# Designing an antibody Fv against ribonuclease VapC

The target is the bacterial ribonuclease VapC: MIVVDSDVLAYLHLPGEFTDEAERLLEADSDWHVPILWRSEFRNILAGYLRRGVLSFDRACAIQREAEELLNGGEHEVDSMQVLELVRASDCSAYDCEFAAVAQALGATLVTTDAKLLKAFPAITRSLVAR

Starting design, with heavy (HC) and light (LC) chains each numbered sequentially: VH: EVQLVESGGGLVQPGRSLRLSCTASGFTSGIRQISWVRQAPGKGLEWVAEIVKQLKLVHTEYAESVKGRFTISRDDSKSIVYLQMNSLRTEDTALYYCTRFLFKKIPGTPGTVAVMDVWGKGTTVTVSS VL: DIQMTQSPSSVSASVGDRVTITCRASQSILNLLNWYQQKPGKAPKLLIYAASNLESGVPSRFSGSGSGTDFTLTISSLQPEDFASYFCQQRHNDRWTFGGGTKVEME

This is the structural model for those sequences.
Amino acid sequence: MIVVDSDVLAYLHLPGEFTDEAERLLEADSDWHVPILWRSEFRNILAGYLRRGVLSFDRACAIQREAEELLNGGEHEVDSMQVLELVRASDCSAYDCEFAAVAQALGATLVTTDAKLLKAFPAITRSLVAR
Amino acid sequence: EVQLVESGGGLVQPGRSLRLSCTASGFTSGIRQISWVRQAPGKGLEWVAEIVKQLKLVHTEYAESVKGRFTISRDDSKSIVYLQMNSLRTEDTALYYCTRFLFKKIPGTPGTVAVMDVWGKGTTVTVSS
Amino acid sequence: DIQMTQSPSSVSASVGDRVTITCRASQSILNLLNWYQQKPGKAPKLLIYAASNLESGVPSRFSGSGSGTDFTLTISSLQPEDFASYFCQQRHNDRWTFGGGTKVEME
């Protein structure tokens, strides 16, 4: 059981530089968890791809649907006060802190590529990319 | 080290069929995003067809010049992408490259650009009476 | 599909010359244009991505500029290994198009 951020999901669904790492992560542990905010973040990533002409509309819709299917049963509401405590303890955005809050609540590791999250919460985060 | 090797080229008469293979090696998680690009003798590059498979989704696209005649497919157990070329014409005479593409991060921005970063050496198809 | 018009189709030049190649898209592609180099008998190789970003290992004498519809590749001082063909390329709505190519030849 692990928590993943939106960039890990993007690498998994939109093949790029670290897609191999994202797929190995999925093969090693298929029990992925996220805050419900992930839907809005992933839609916004796809919206950027659509506006730039990177993807066709039909492909963007299929990708969002597949990501929602993958994360079915692994979506979590977060406690607002817990999120604000994590914001207070770091330089991370509230959005990023929601992922950290899910990891704390579950006693799970958050896998991320975000340097701020890795620095702020080293006890509960792990890098997707080997250094 | 990812590598792409094309095979199956040859001399064929117009109206006949030929199947090209693109064998991938060094991919730990399999083939994801593969295009075929061709180059007629002394001419430029022309994109032909593309297959993308990521997780469960499969998507194919074709250039208008080959749509309805060519079919791209894959066999994941063998790490092979196929290009079935039917109703061949003399205009299809070319060196056929298999290439991998990915979405590459643009420095200093949140955006990406698609690039063809791995190319095979190509296989020659000659369509002649 | 987006058409890519590349010019000139060929250029004769000497070592040390400045060479400029242009590419025009039939509609705006923002900065999402790539340049490839192809030496005789070889597969194409990525040179510049997203208009102006040098791929790893590409010499600094290569530069790219432009956005929207008009793009330029410049070789500031031509070297012997730069005699090759150059292609611009873009992807839009899951389809690729290349420019017609520019052959850079020894004068």
């Amino acid at each position: 059981m692990i928590v993943v951020d939106s960039d890990v999901l993007a690498y998994l669904h939109l093949p790029g530089e670290f897609t191999d790492e994202a797929e190995r992560l999925l093969e090693a542990d298929s029990d992925w968890h996220v805050p419900i905010l992930w839907r809005s973040e992933f839609r916004n990533i796809l919206a950027g791809y659509l506006r730039r002409g990177v993807l066709s509309f039909d492909r963007a819709c299929a990708i969002q649907r597949e990501a929602e299917e993958l994360l079915n049963g692994g979506e979590h509401e977060v406690d607002s006060m817990q999120v604000l405590e994590l914001v207070r303890a770091s330089d991370c955005s509230a959005y990023d802190c929601e992922f950290a809050a899910v990891a704390q609540a579950l006693g799970a590791t958050l896998v991320t590529t975000d340097a701020k999250l890795l620095k702020a919460f080293p006890a509960i985060t792990r890098s997707l990319v080997a250094r | 080290e990812v590598q792409l090797v094309e095979s199956g080229g040859g001399l064929v008469q117009p109206g006949r069929s030929l199947r090209l293979s693109c064998t991938a090696s060094g991919f730990t998680s399999g083939i994801r995003q593969i295009s075929w690009v061709r180059q007629a003798p002394g001419k430029g590059l022309e994109w032909v067809a593309e297959i993308v498979k990521q997780l469960k989704l499969v998507h194919t696209e074709y250039a208008e010049s080959v749509k309805g005649r060519f079919t791209i497919s894959r066999d994941d157990s063998k790490s092979i992408v196929y290009l079935q070329m039917n109703s061949l014409r003399t205009e299809d005479t070319a060196l056929y490259y298999c290439t991998r593409f990915l979405f590459k991060k643009i420095p200093g921005t949140p955006g990406t650009v698609a690039v063809m970063d791995v190319w095979g050496k190509g296989t020659t198809v000659t369509v002649s009476s | 599909d987006i058409q890519m018009t590349q010019s000139p189709s060929s250029v004769s030049a000497s070592v040390g010359d400045r060479v400029t190649i242009t590419c025009r898209a039939s509609q705006s592609i923002l900065n999402l244009l790539n340049w490839y180099q192809q030496k005789p008998g070889k597969a194409p190789k990525l040179l510049i991505y997203a208009a102006s970003n040098l791929e790893s290992g590409v010499p600094s004498r290569f530069s790219g500029s432009g956005s929207g519809t008009d793009f330029t590749l410049t070789i500031s001082s031509l070297q012997p290994e730069d005699f090759a063909s150059y292609f611009c390329q873009q992807r839009h709505n899951d389809r690729w198009t290349f420019g017609g190519g520019t052959k850079v030849e020894m004068e």

All structures here, and all verdicts on whether a replacement strengthens, weakens or maintains binding, are computed rather than measured.

## CDR-H1 and CDR-L1

Round 1. What does the replacement HC T28R, in CDR-H1, do to the starting design?

Result: Predicted binding is about the same, so the starting design remains the incumbent, the best design so far. Threonine hydrogen-bonds to target R24. Arginine instead lies against target D20 and R24, and repulsion between the two arginines may cancel the value of the added contact.

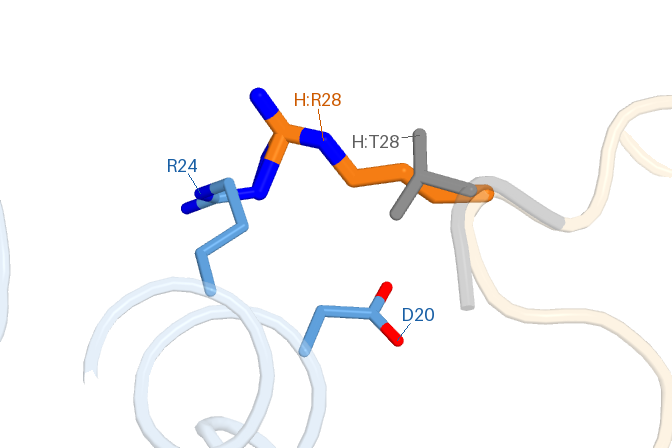
HC T28R with target D20 and R24, showing the old side chain in gray, the new one in orange and target residues in blue. Here and below, any dashes link polar atoms that lie close in one sampled model; some don't hold up in repeat predictions, and the text doesn't count them.

Round 2. How does LC L32E, in CDR-L1, fare?

Result: It is a predicted loss, and leucine stays. Both side chains rest against target R52, and glutamate adds a salt bridge to it. That bridge may not repay the cost of stripping water from a carboxylate where a nonpolar side chain already fits.

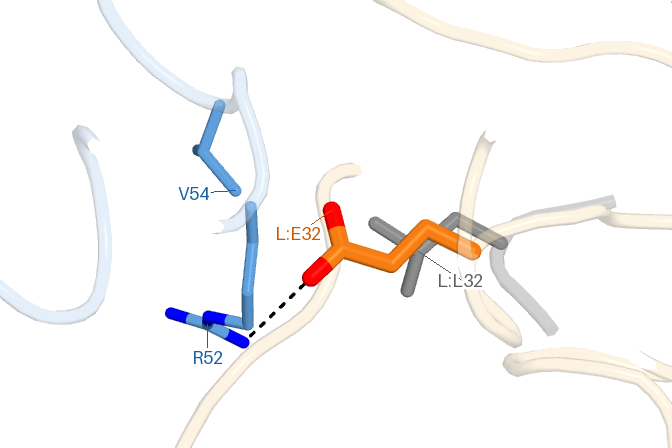
LC L32E with target R52 and V54.

Round 3. What happens with HC Q33E, in CDR-H1?

Result: The variant is less likely to bind, by the model, and is dropped. Glutamine touches target P15 and hydrogen-bonds to its backbone, whereas glutamate keeps the touch without the bond. A proline backbone offers only an acceptor, so the likely trouble is exchanging an amide that can donate a hydrogen bond for a charged group that cannot.

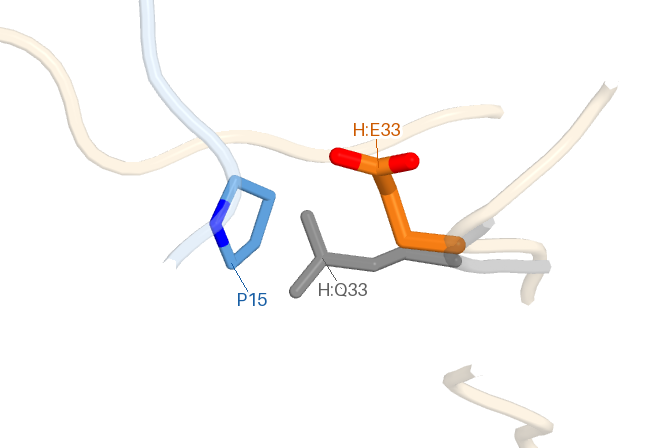
HC Q33E with target P15.

Round 4. What comes of HC G30N, in the same loop?

Result: This is a predicted gain, and the variant becomes the incumbent. Glycine has no steady contact with the target, and asparagine only grazes target E23. Elsewhere, HC F103 comes to rest against target Y49. The local contact hardly explains the outcome; asparagine may help by making the loop less flexible.

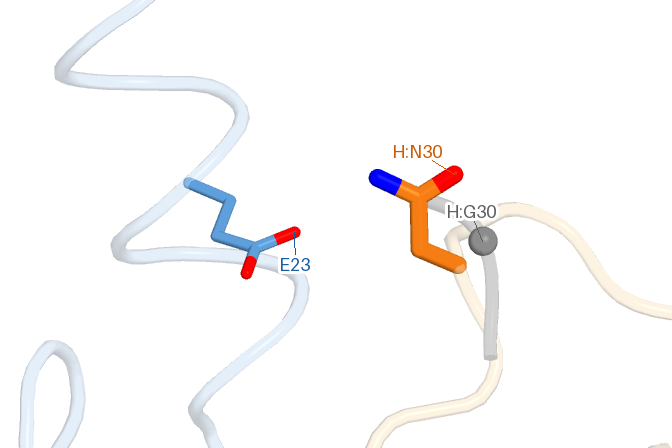
HC G30N with target E23.

## CDR-L3 and CDR-H3

Round 5. How does the complex respond to LC R91Y, in CDR-L3?

Result: The replacement is predicted to stabilize the complex and is carried forward. Arginine holds a positive charge close to target R59. Tyrosine hydrogen-bonds to that same residue and sits against target V54, while several HC contacts rearrange, notably those of Q54. Relief from repulsion and the new nonpolar contact probably both help, though this round cannot separate them.

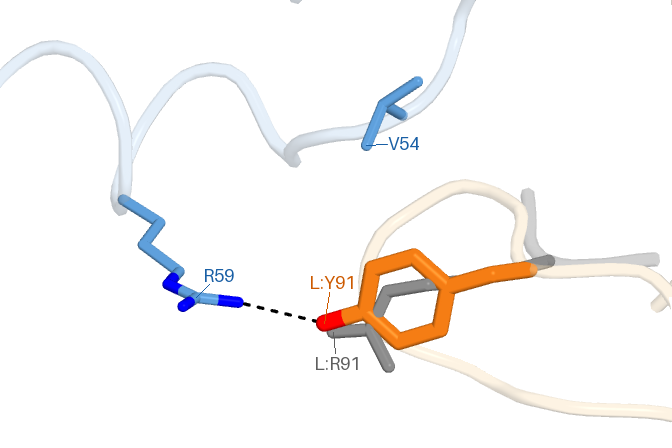
LC R91Y with target V54 and R59.

Round 6. What is the effect of LC D94E, also in CDR-L3?

Result: Predicted binding holds level, and the incumbent keeps aspartate. Glutamate preserves the salt bridge to target R59, the backbone bond with V54 and a hydrogen bond to S56, but loses the bond to the S56 backbone. LC Y91 also loses its bond to target R59. The longer acid seems to retain enough of the network to serve.

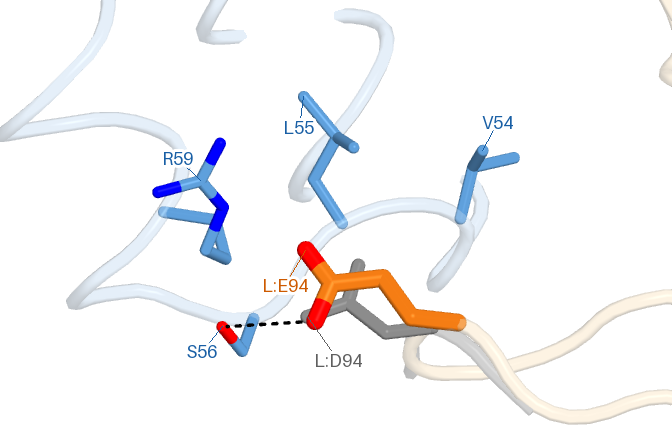
LC D94E with target V54, L55, S56 and R59.

Round 7. What does HC L102M do in CDR-H3?

Result: The model sees neither gain nor loss, so leucine remains. Leucine lies against target G16, and methionine reaches E17 as well. Meanwhile HC L57 loses its packing against target E66, and LC H92 its bond to the backbone of target G53. Extra reach along this target loop appears to bring no net benefit.

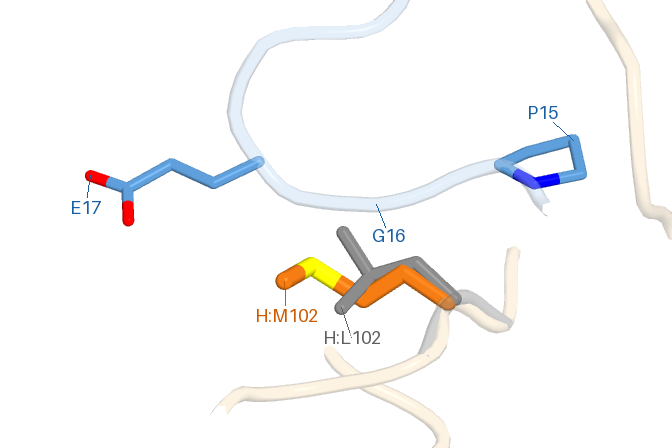
HC L102M with target P15, G16 and E17.

## CDR-H2 and the target helix

Round 8. How does HC L57W, in CDR-H2, fare?

Result: By the model, the variant is more likely to bind, and it takes over as the incumbent. Leucine rests on target A62 and E66. Tryptophan covers target R59 and A62 on the same helix and keeps the hydrogen bond from its own backbone to E66. HC H59 gives up its contact with target R59. A broad aromatic ring suits the long side chain and flat charged group of arginine, which plausibly explains the gain.

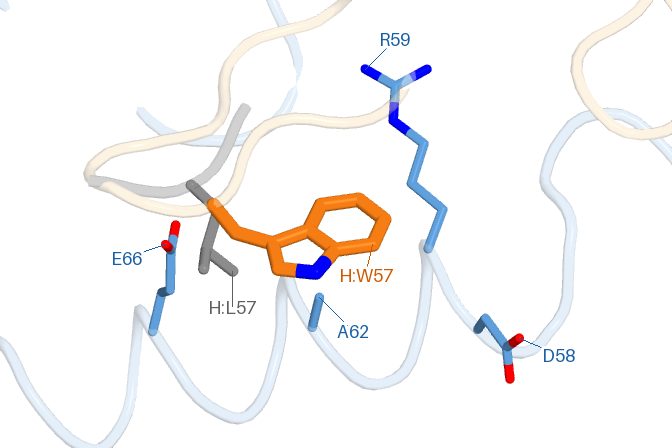
HC L57W with target D58, R59, A62 and E66.

Round 9. What follows from HC V52T, in the same loop?

Result: The complex is predicted to be about as stable as before, and valine is retained. Both residues touch target R59, and their similar shapes probably make them interchangeable here. The hydrogen bond from HC Q54 to target R59 and the salt bridge from HC K56 to target E69 disappear without evident cost.

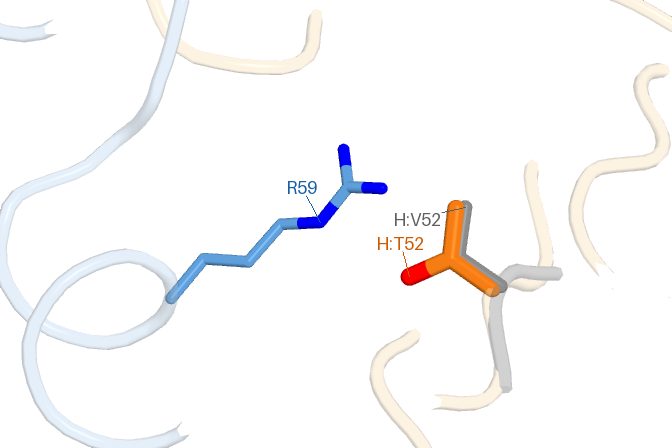
HC V52T with target R59.

## Across CDR-L3, CDR-H1 and CDR-H2

Round 10. What happens with LC N93T, in CDR-L3?

Result: The replacement is predicted to destabilize the complex and is set aside. Threonine makes the same backbone bonds as asparagine, with target G53 and V54, and likewise touches S56, so the local contacts do not explain the loss. Farther away, HC Q33 leaves target P15, and HC Q54 loses its bonds to target H13 and R59. Threonine branches right beside the backbone, which might strain the loop.

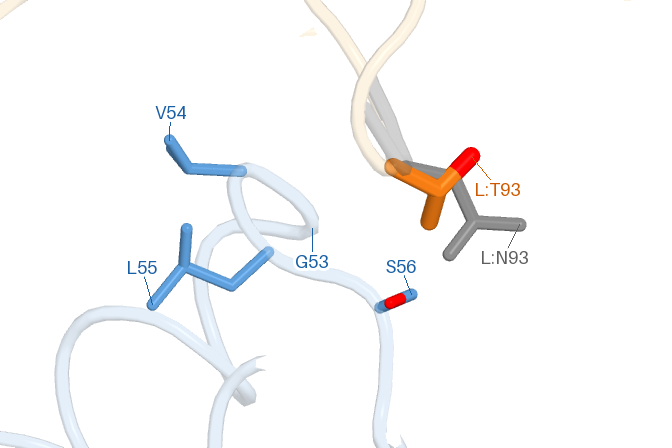
LC N93T with target G53, V54, L55 and S56.

Round 11. What is the effect of HC S29A, in CDR-H1?

Result: Predicted binding is essentially unchanged, and the incumbent stands. Serine hydrogen-bonds to target D20, while alanine makes no lasting contact. The bond appears to be worth little, perhaps because water can satisfy both partners equally well.

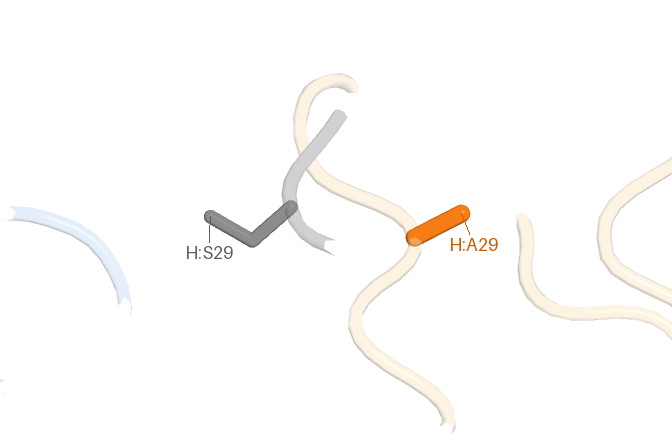
HC S29A, with the old binder laid onto the new pose and no target residue close enough to draw.

Round 12. What comes of HC V52K, in CDR-H2?

Result: The outcome is a predicted loss, so valine stays. Lysine still touches target R59 but brings a positive charge close to it. HC W57 also loses its contacts with target R59 and A62 and settles against E66. Since threonine is tolerated here, the likely causes are lysine's charge, its length or both.

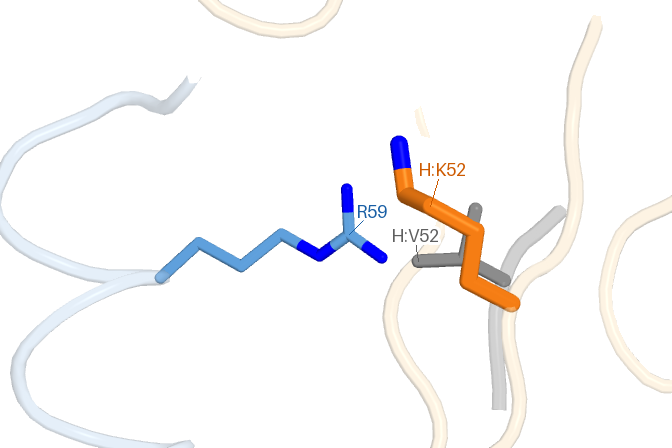
HC V52K with target R59.

Round 13. How does the complex respond to HC S29G, in CDR-H1?

Result: The variant is about as likely to bind, by the model, and is not adopted. Glycine only brushes target D20, giving up serine's hydrogen bond, which supports the view that this bond is dispensable. HC Q54 loses the same bonds as in round 10, so their loss alone is unlikely to explain that earlier outcome.

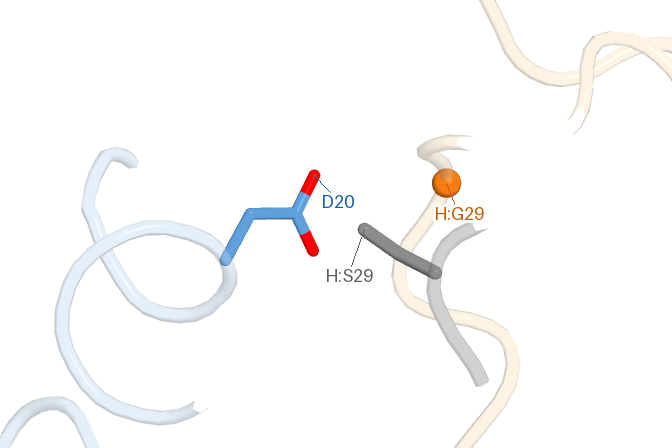
HC S29G with target D20, the old binder laid onto the new pose.

Round 14. What does LC D94E do in CDR-L3 now that the incumbent carries HC W57?

Result: Once again the prediction is a tie, and aspartate is kept. Glutamate retains the hydrogen bonds with target V54 and S56 and adds contact with L55. It still touches target R59 but forms no salt bridge, and LC Y91 loses its bond to that arginine too. Neither polar link to R59 seems essential in this setting.

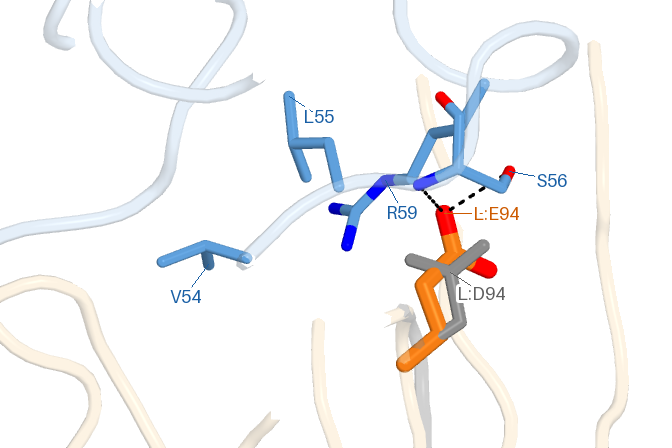
LC D94E with target V54, L55, S56 and R59.

Round 15. How does LC N93L, in CDR-L3, fare?

Result: No clear change in binding is predicted, and asparagine remains. Leucine keeps the backbone bonds with target G53 and V54, leaning on G53 instead of S56. The position evidently does not need an amide, which fits the idea that threonine's trouble lies in its shape.

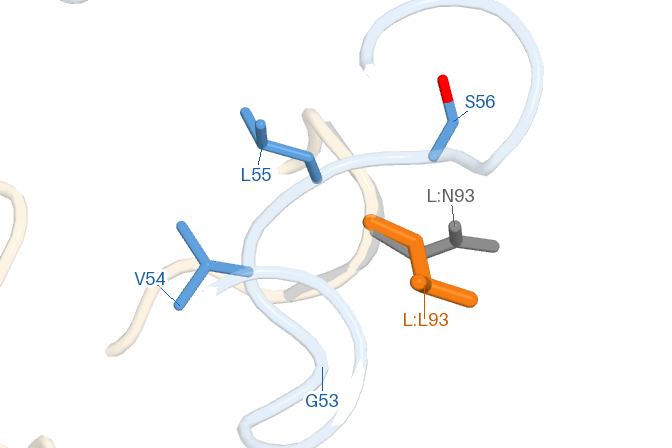
LC N93L with target G53, V54, L55 and S56.

## The whole interface

The best design overall carries HC G30N/L57W and LC R91Y. By the model, it is far more likely to bind than the starting design, and its interface is predicted with confidence.

Final design: VH: EVQLVESGGGLVQPGRSLRLSCTASGFTSNIRQISWVRQAPGKGLEWVAEIVKQLKWVHTEYAESVKGRFTISRDDSKSIVYLQMNSLRTEDTALYYCTRFLFKKIPGTPGTVAVMDVWGKGTTVTVSS VL: DIQMTQSPSSVSASVGDRVTITCRASQSILNLLNWYQQKPGKAPKLLIYAASNLESGVPSRFSGSGSGTDFTLTISSLQPEDFASYFCQQYHNDRWTFGGGTKVEME

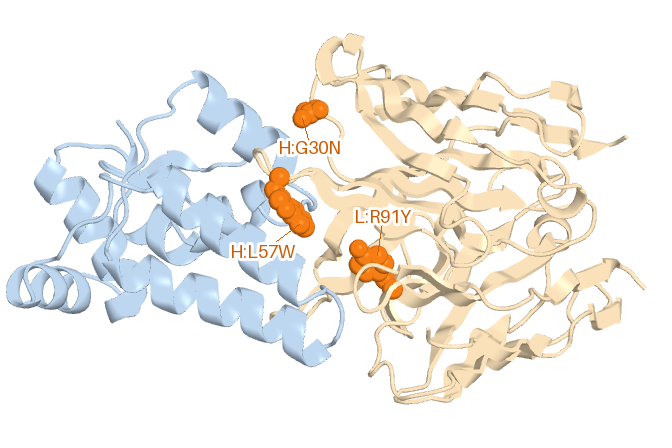
The final complex, with the target in pale blue, the binder in pale orange and the side chains that differ from the start as orange spheres.

What does VapC want from a binder?

The predictions favor aromatic, uncharged side chains around target R59: tryptophan at HC 57, lying over target R59 and A62, and tyrosine at LC 91, reaching target V54 and R59. Nearby, they accept a compact valine or threonine at HC 52 and either acid at LC 94.

Along the target loop from G53 to S56, LC 93 and 94 supply backbone hydrogen bonds, with asparagine or leucine acceptable at LC 93. HC F103 lies against target L14, P15, Y49, V54 and L55, and HC R32 pairs with target E23, although no round tests either. The model also prefers asparagine to glycine at HC 30, while the replacements tried at HC 28, 29 and 102 make little difference.

The predictions disfavor positive side chains beside target R59, at LC 91 or HC 52, and threonine at LC 93. They also disfavor glutamate in place of the neutral amide at HC 33 or the nonpolar leucine at LC 32, even though the latter replacement adds a salt bridge.